Interviewer: The target is a YubB ferredoxin-like domain-containing protein from the Terrabacteria group.

Target sequence: MGYYVRIEETASNFKIKKENFERGYEIVCDLNRHDYLKHGGKFGGDPTPKPADSKSCAGNPDVWFSWMPWNYDELCGNLVEVLEMVGFGVEFDDAGNISGLSYDDKTGCEETFLNALKPVIEEGSYLTWAGEEGGEWGMVF

Starting minibinder: MDRAAFGKRIRELREEAPNLSKEERIARLKEIFREFGVKIPPLEQLSPDVELTFEPGYIRIDIYARQ

Co-folded model of the target and the binder:
């Protein structure tokens, strides 16, 4: 059983502007090149060759982020789909910006993806987190 | 609250932080949080046993609730 964490939405203030969604998507797709950040996967044996028709940035189909498909960058078509696959719920304002994130799931790669997205997260955004055993922490971007 | 102004104050603290003690960093964070009404973590819980990490992209603040 994994450790569960959640965003305290009423104690958070988060924004990614719609005009930065494409840049954010490029960032999270490029993130898939970095195997040293990955902790899921198949251990031992010879590496599985990457399929010849794959468009994924990943070079190694045998390792992946947590529960993400190894080729999430070719399965998802935009930033929001990647965030949802990580485990985030995404909320929007009237202009179509991301104006909130929710999370309530096992801890996995959520912080890795958020850290990579810093260039497109509006400065001054913050998220408050709670763990299932009463721990609390925050991220201030 | 003014997110951009808050972000600027946090960025300035992040830039100054290598020259500050942990206690000074906590005191500056409390001042900024109070000024902008930010409640993460609660100001009274920012104490010497709070873990404070200045990452390139964000500040991580860990608070452990007493039971």

Designer: Every structure and change in binding here is predicted rather than measured.

Interviewer: Take R3I+Y58R. In the binder's first helix, R3 hydrogen-bonds to target N13 and lies against K15, E123 and G124. Y58, on its second strand, packs on target N115, M139 and F141. What happens to complex formation?

Designer: It is predicted to be disfavoured, and no reliable pose emerges. Losing either the hydrogen bond or the aromatic packing could be responsible. The starting design stays.

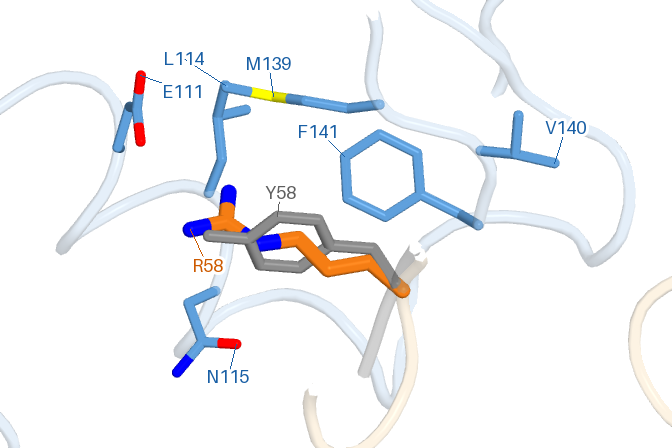
Y58R near target N115, M139 and F141, with the old side chain gray, the new one orange and target residues blue. These views use one predicted model apiece and draw its polar contacts as dashes; some don't hold up in repeat predictions, and the text doesn't count them.

Interviewer: P48, on the binder's first strand, has no lasting target contact. Does P48A retain, exceed or fall short of the starting design's binding?

Designer: It far exceeds it in the prediction, becoming the best design so far. Alanine makes no lasting contact either, so the contacts don't explain this. Replacing proline restores a backbone NH and may help the strand form.

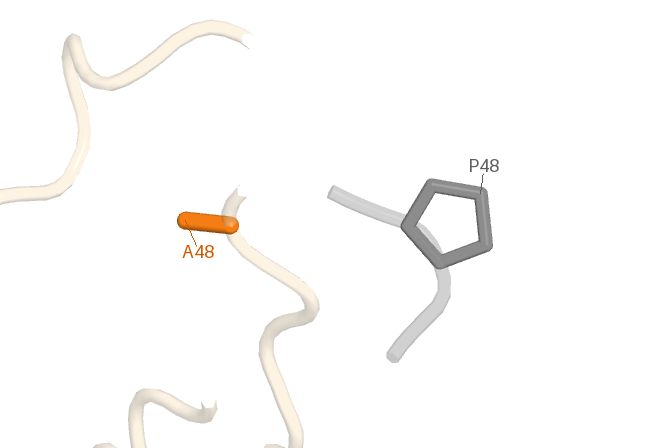
P48A, with the old binder overlaid on the new pose and no target residue close enough to draw.

Interviewer: Would you expect F6Y+I10F+R60P to help engagement? The binder's F6 rests on target G124, Y126 and V140, and I10 on V140. Its R60 forms a salt bridge with target E111 and packs on W137.

Designer: No, it should hinder engagement severely, and the model finds no dependable pose. Larger side chains may crowd V140, while proline removes the salt bridge and suits a strand poorly. Their effects can't be separated.

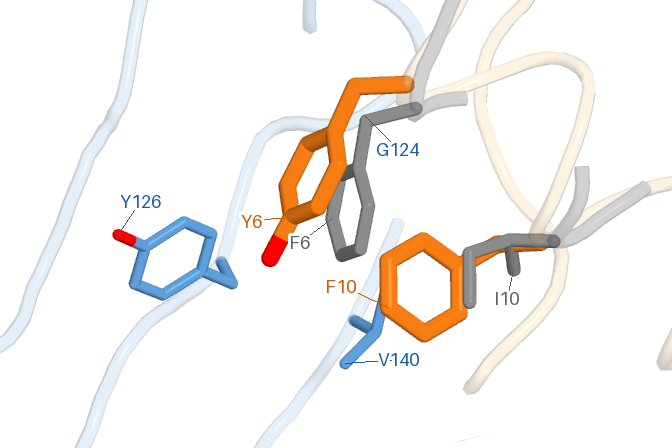
F6Y and I10F overlaid on the earlier pose, beside target G124, Y126 and V140.

Interviewer: In the first helix, G7 grazes target E123 and G124, while R14 now has no stable contact. What do you predict for G7H+R14E?

Designer: Complex formation is predicted to be strongly disfavoured, with the binder's placement uncertain. Histidine may not fit where glycine sat, though the charge reversal could also matter.

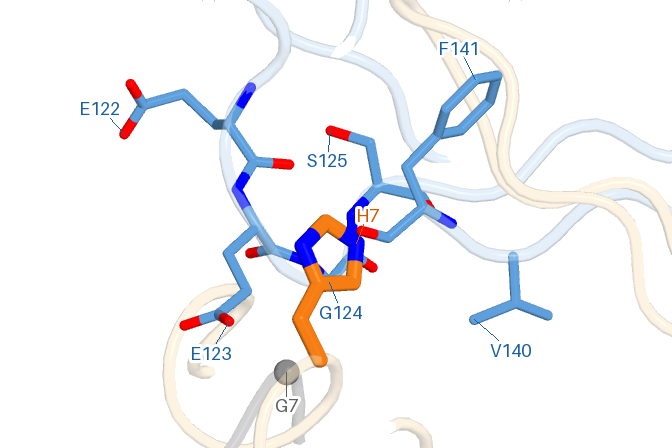
G7H overlaid on the earlier pose, near target E123 and G124.

Interviewer: How does P41E+R60Y compare with the best design so far? P41 is a loop residue without a regular target contact, and R60 pairs with target E111 and leans on W137.

Designer: Its predicted binding falls far short. Y60 still packs on W137, but the salt bridge is gone, and E41 sits near the target's negative E136. The binder's R14 also approaches the positive target K118, and its F33 leaves V140. Poorer charge matching is a plausible cause.

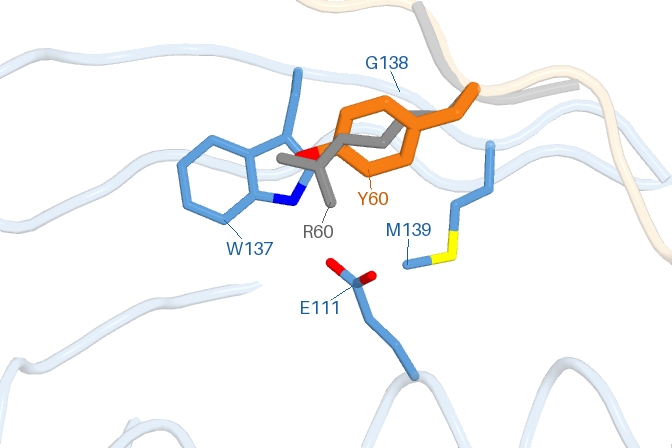
R60Y beside target E111 and W137.

Interviewer: The binder's loop residue V38 packs on target Y126. Should V38I help?

Designer: No, predicted engagement seems about the same. Isoleucine packs on the same ring, so its extra carbon apparently adds little. Valine stays.

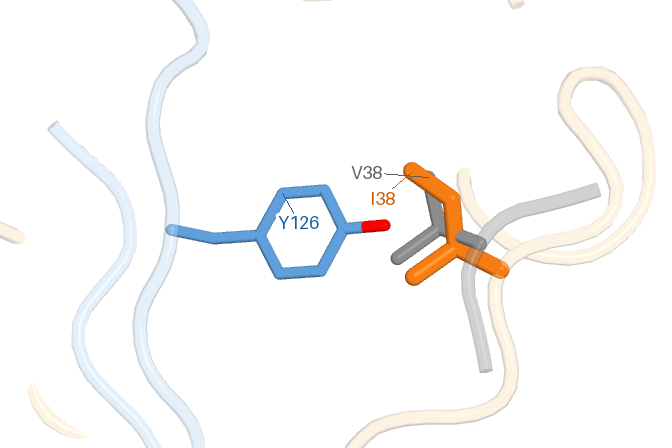
V38I against target Y126.

Interviewer: Predict the outcome of K39Q+Y58R+R60E. K39, in a loop, has no persistent contact. Y58 keeps its packing and now hydrogen-bonds to target E111, which is also R60's partner.

Designer: The prediction strongly disfavours the complex and gives no trustworthy pose. Removing the aromatic ring and putting a negative charge near E111 are both likely liabilities, but neither is isolated.

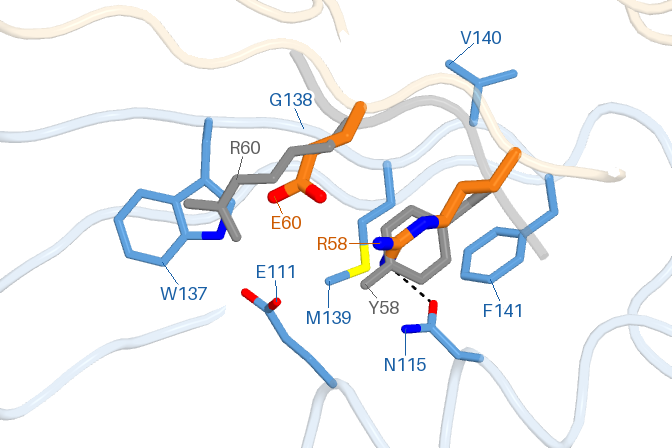
Y58R and R60E near target E111, N115, W137, M139 and F141.

Interviewer: Consider R3K+P42K+I61V. R3 hydrogen-bonds to target N13 but sits near the like-charged K15. P42, in a loop, brushes target E136, and I61 packs on target G138 and pairs with its backbone. Is binding retained, exceeded or reduced?

Designer: The variant is predicted to exceed the best design so far, and replaces it. K3 hydrogen-bonds to target N13 and S125 and forms a salt bridge with E122, no longer close to K15. K42 hydrogen-bonds to the backbone of target G134 and uses its own backbone to bond with E136, where proline had no NH to offer. V61 keeps the G138 contacts, although the binder's I40 loses its packing on Y126. The new polar contacts probably help, but no single substitution can take the credit.

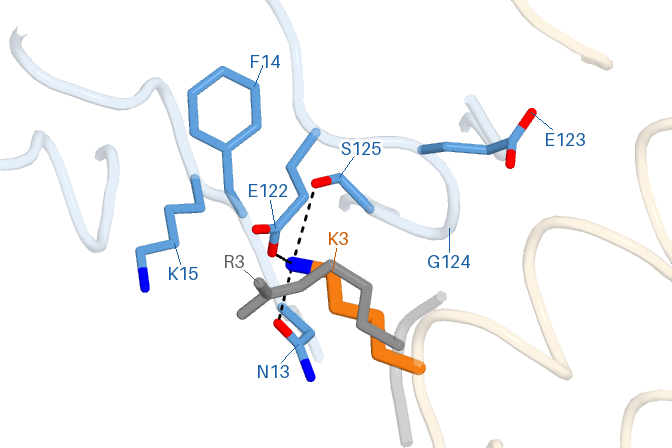
R3K among target N13, K15, E122 and S125.

Interviewer: Would F6V+K8R+P56H help the binder engage? F6 packs on target G124, Y126 and V140. The helix residue K8 just reaches target E123, and the loop residue P56 just reaches N115.

Designer: No, it should be a major hindrance, with no convincing pose predicted. Valine may be too small to replace the ring, though the other substitutions could contribute.

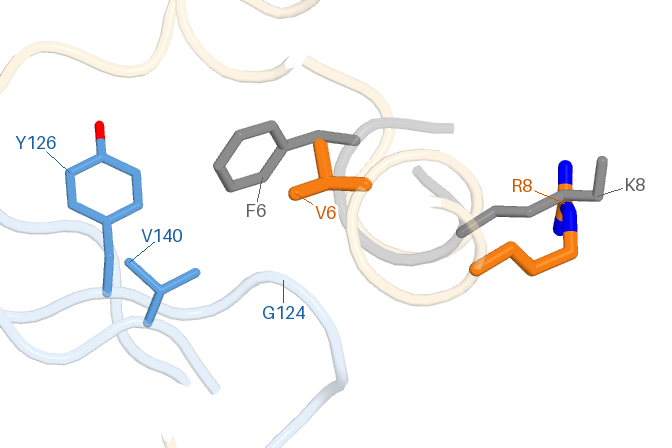
F6V beside target G124, Y126 and V140.

Interviewer: What would Y58W do to complex formation? The tyrosine lies on target N115, M139 and F141.

Designer: It is predicted to be disfavoured, so tyrosine stays. Tryptophan keeps those contacts and also reaches target E111 and L114, but the binder's K42 loses its hydrogen bond to G134. The bigger ring may shift the binder, so touching more residues need not mean fitting better.

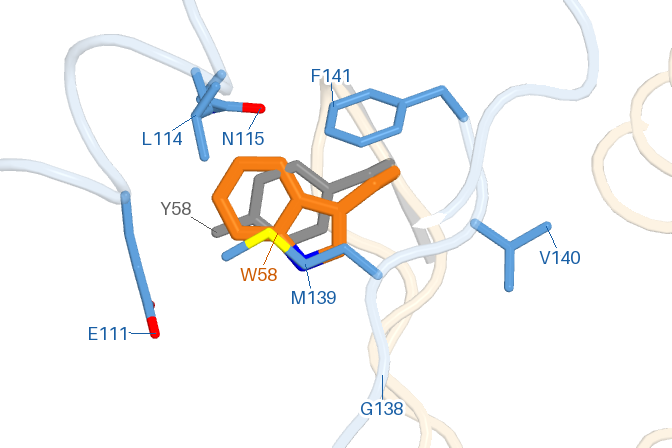
Y58W among target E111, L114, N115, M139 and F141.

Interviewer: K3 engages target N13, S125 and E122, P56 skims N115, and I63 pairs with the backbone of E136. Where does K3R+P56K+I63E stand against the best design so far?

Designer: Far short of it in predicted binding. K56 gains a salt bridge with target E111, but R3 gives up S125 and E122 and returns to K15. E63 loses the backbone pairing, perhaps repelled by the acidic E136. Elsewhere, the binder's R14 bonds to the backbone of V140 while nearing K118, and I40 takes over from V61 in packing on G138. The losses seem to outweigh the gains.

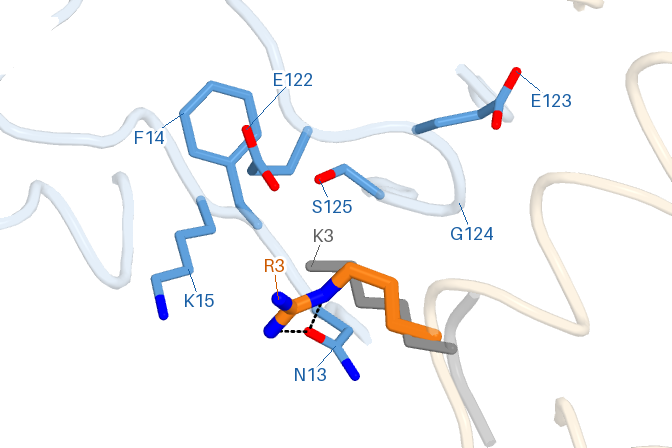
K3R near target N13, K15, E122 and S125.

Interviewer: Do you expect F6L to help, given that F6 contacts target G124, Y126 and V140?

Designer: No, it should hinder engagement. Leucine still touches G124 and Y126 but misses V140, which suggests that this position needs phenylalanine's reach as well as its hydrophobicity.

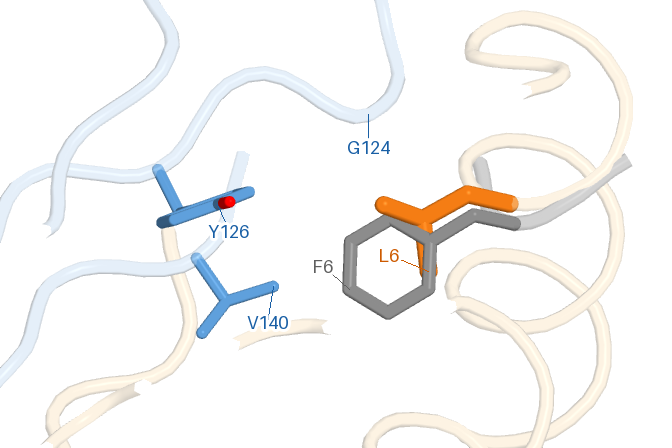
F6L with target G124, Y126 and V140.

Interviewer: In the binder's loop, K39 grazes target A11, and I40 only lightly touches T128, E136 and G138. What is the forecast for K39V+I40M?

Designer: Complex formation is predicted to be favoured, making this the best design so far. V39 still only grazes A11, whereas M40 packs on target Y126 and G138. The long, flexible methionine may fill that space better, though valine's share is unknown.

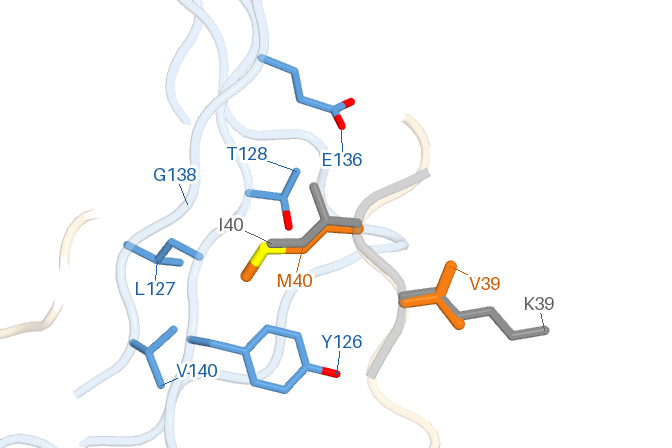
I40M and K39V, with target Y126, T128, E136 and G138.

Interviewer: G7 makes only glancing contact with target E123 and G124. Does G7L retain, exceed or fall short of the current binding?

Designer: The prediction falls far short, with no credible pose. The helix probably passes too close to this target loop to admit leucine.

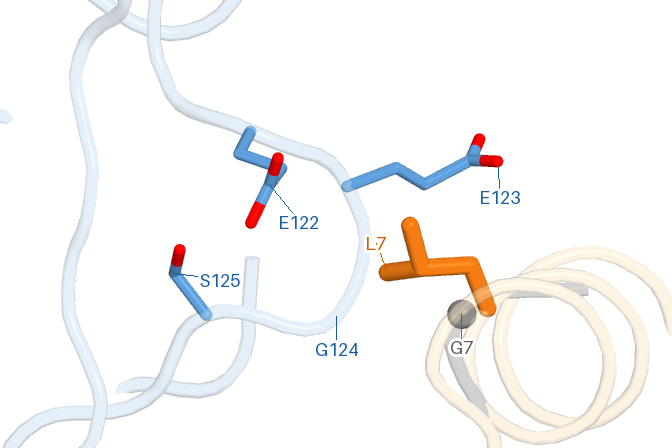
G7L overlaid on the earlier pose, beside target E122, E123, G124 and S125.

Interviewer: Would you expect G7A, at that same glycine, to help?

Designer: No, it should hinder engagement, though less than leucine. Alanine packs on target E123 and generally suits helices, but even a methyl group may hold the helix away from the target.

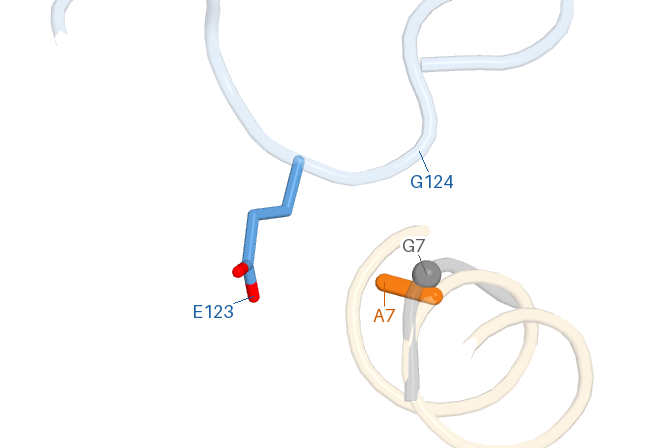
G7A beside target E123 and G124.

Interviewer: And how would G7K affect complex formation, with target E123 nearby?

Designer: It is predicted to be strongly disfavoured. K7 packs on E123 without forming a salt bridge. The binder's M1 and K3 also settle on E123, with K3 leaving target N13 and E122 and approaching the positive K17. Bulk again seems to displace the helix, so glycine stays.

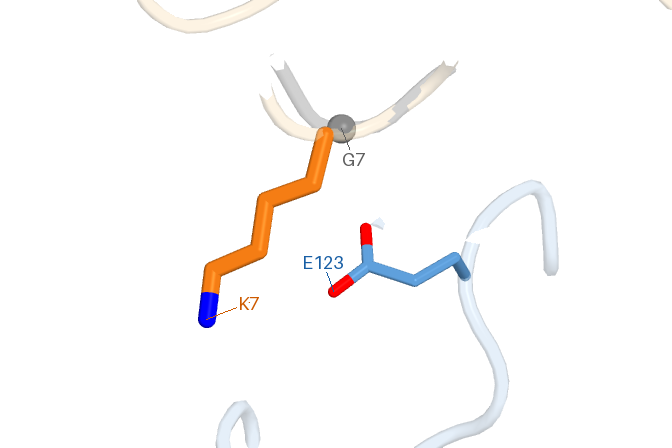
G7K near target E123, with the old binder overlaid on the new pose.

Interviewer: How does V38I+Y58K compare? V38 rests on target Y126, and Y58 on N115, M139 and F141.

Designer: It falls far short in predicted binding and has no well-defined pose. V38I alone changed little in an earlier design, so the loss of the ring at 58 is the likelier cause.

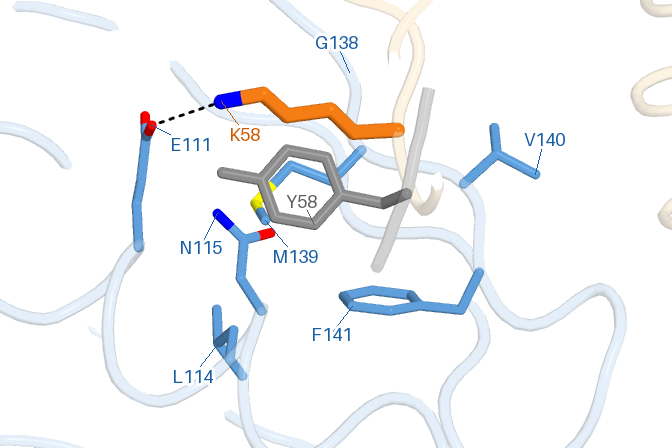
Y58K near target N115, M139 and F141.

Interviewer: Which design is best overall?

Designer: The one carrying R3K+K39V+I40M+P42K+P48A+I61V. It is predicted to bind far better than the start, with a confidently modelled interface.

Final sequence: MDKAAFGKRIRELREEAPNLSKEERIARLKEIFREFGVVMPKLEQLSADVELTFEPGYIRVDIYARQ

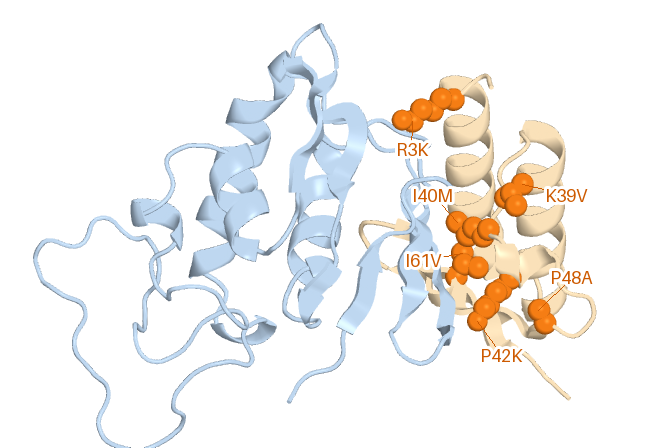
The final complex, with the target pale blue, the binder pale orange and side chains that differ from the start as orange spheres.

Interviewer: What does this target want from a binder?

Designer: The predictions favour a strand that pairs with the target's own, with binder I59, V61 and I63 hydrogen-bonding to the backbone of target V140, G138 and E136. Hydrophobic side chains surround that pairing: F6, I10 and F33 on target V140, valine or isoleucine at 38 and methionine at 40 on Y126, and Y58 on N115, M139 and F141. Size matters, since phenylalanine is preferred to leucine at 6, and tyrosine to tryptophan at 58.

Around the edges, the favoured design sets positive side chains by the target's acids: K3 with E122, R11 with E123, K42 by E136 and R60 with E111, though none was tested alone. The predictions also favour glycine at 7 and, away from the contacts, alanine over proline at 48. They argue against any bulk at 7 and, on the evidence of combined substitutions, against charged residues at 58, proline at 60, and acidic residues facing target E111 or E136.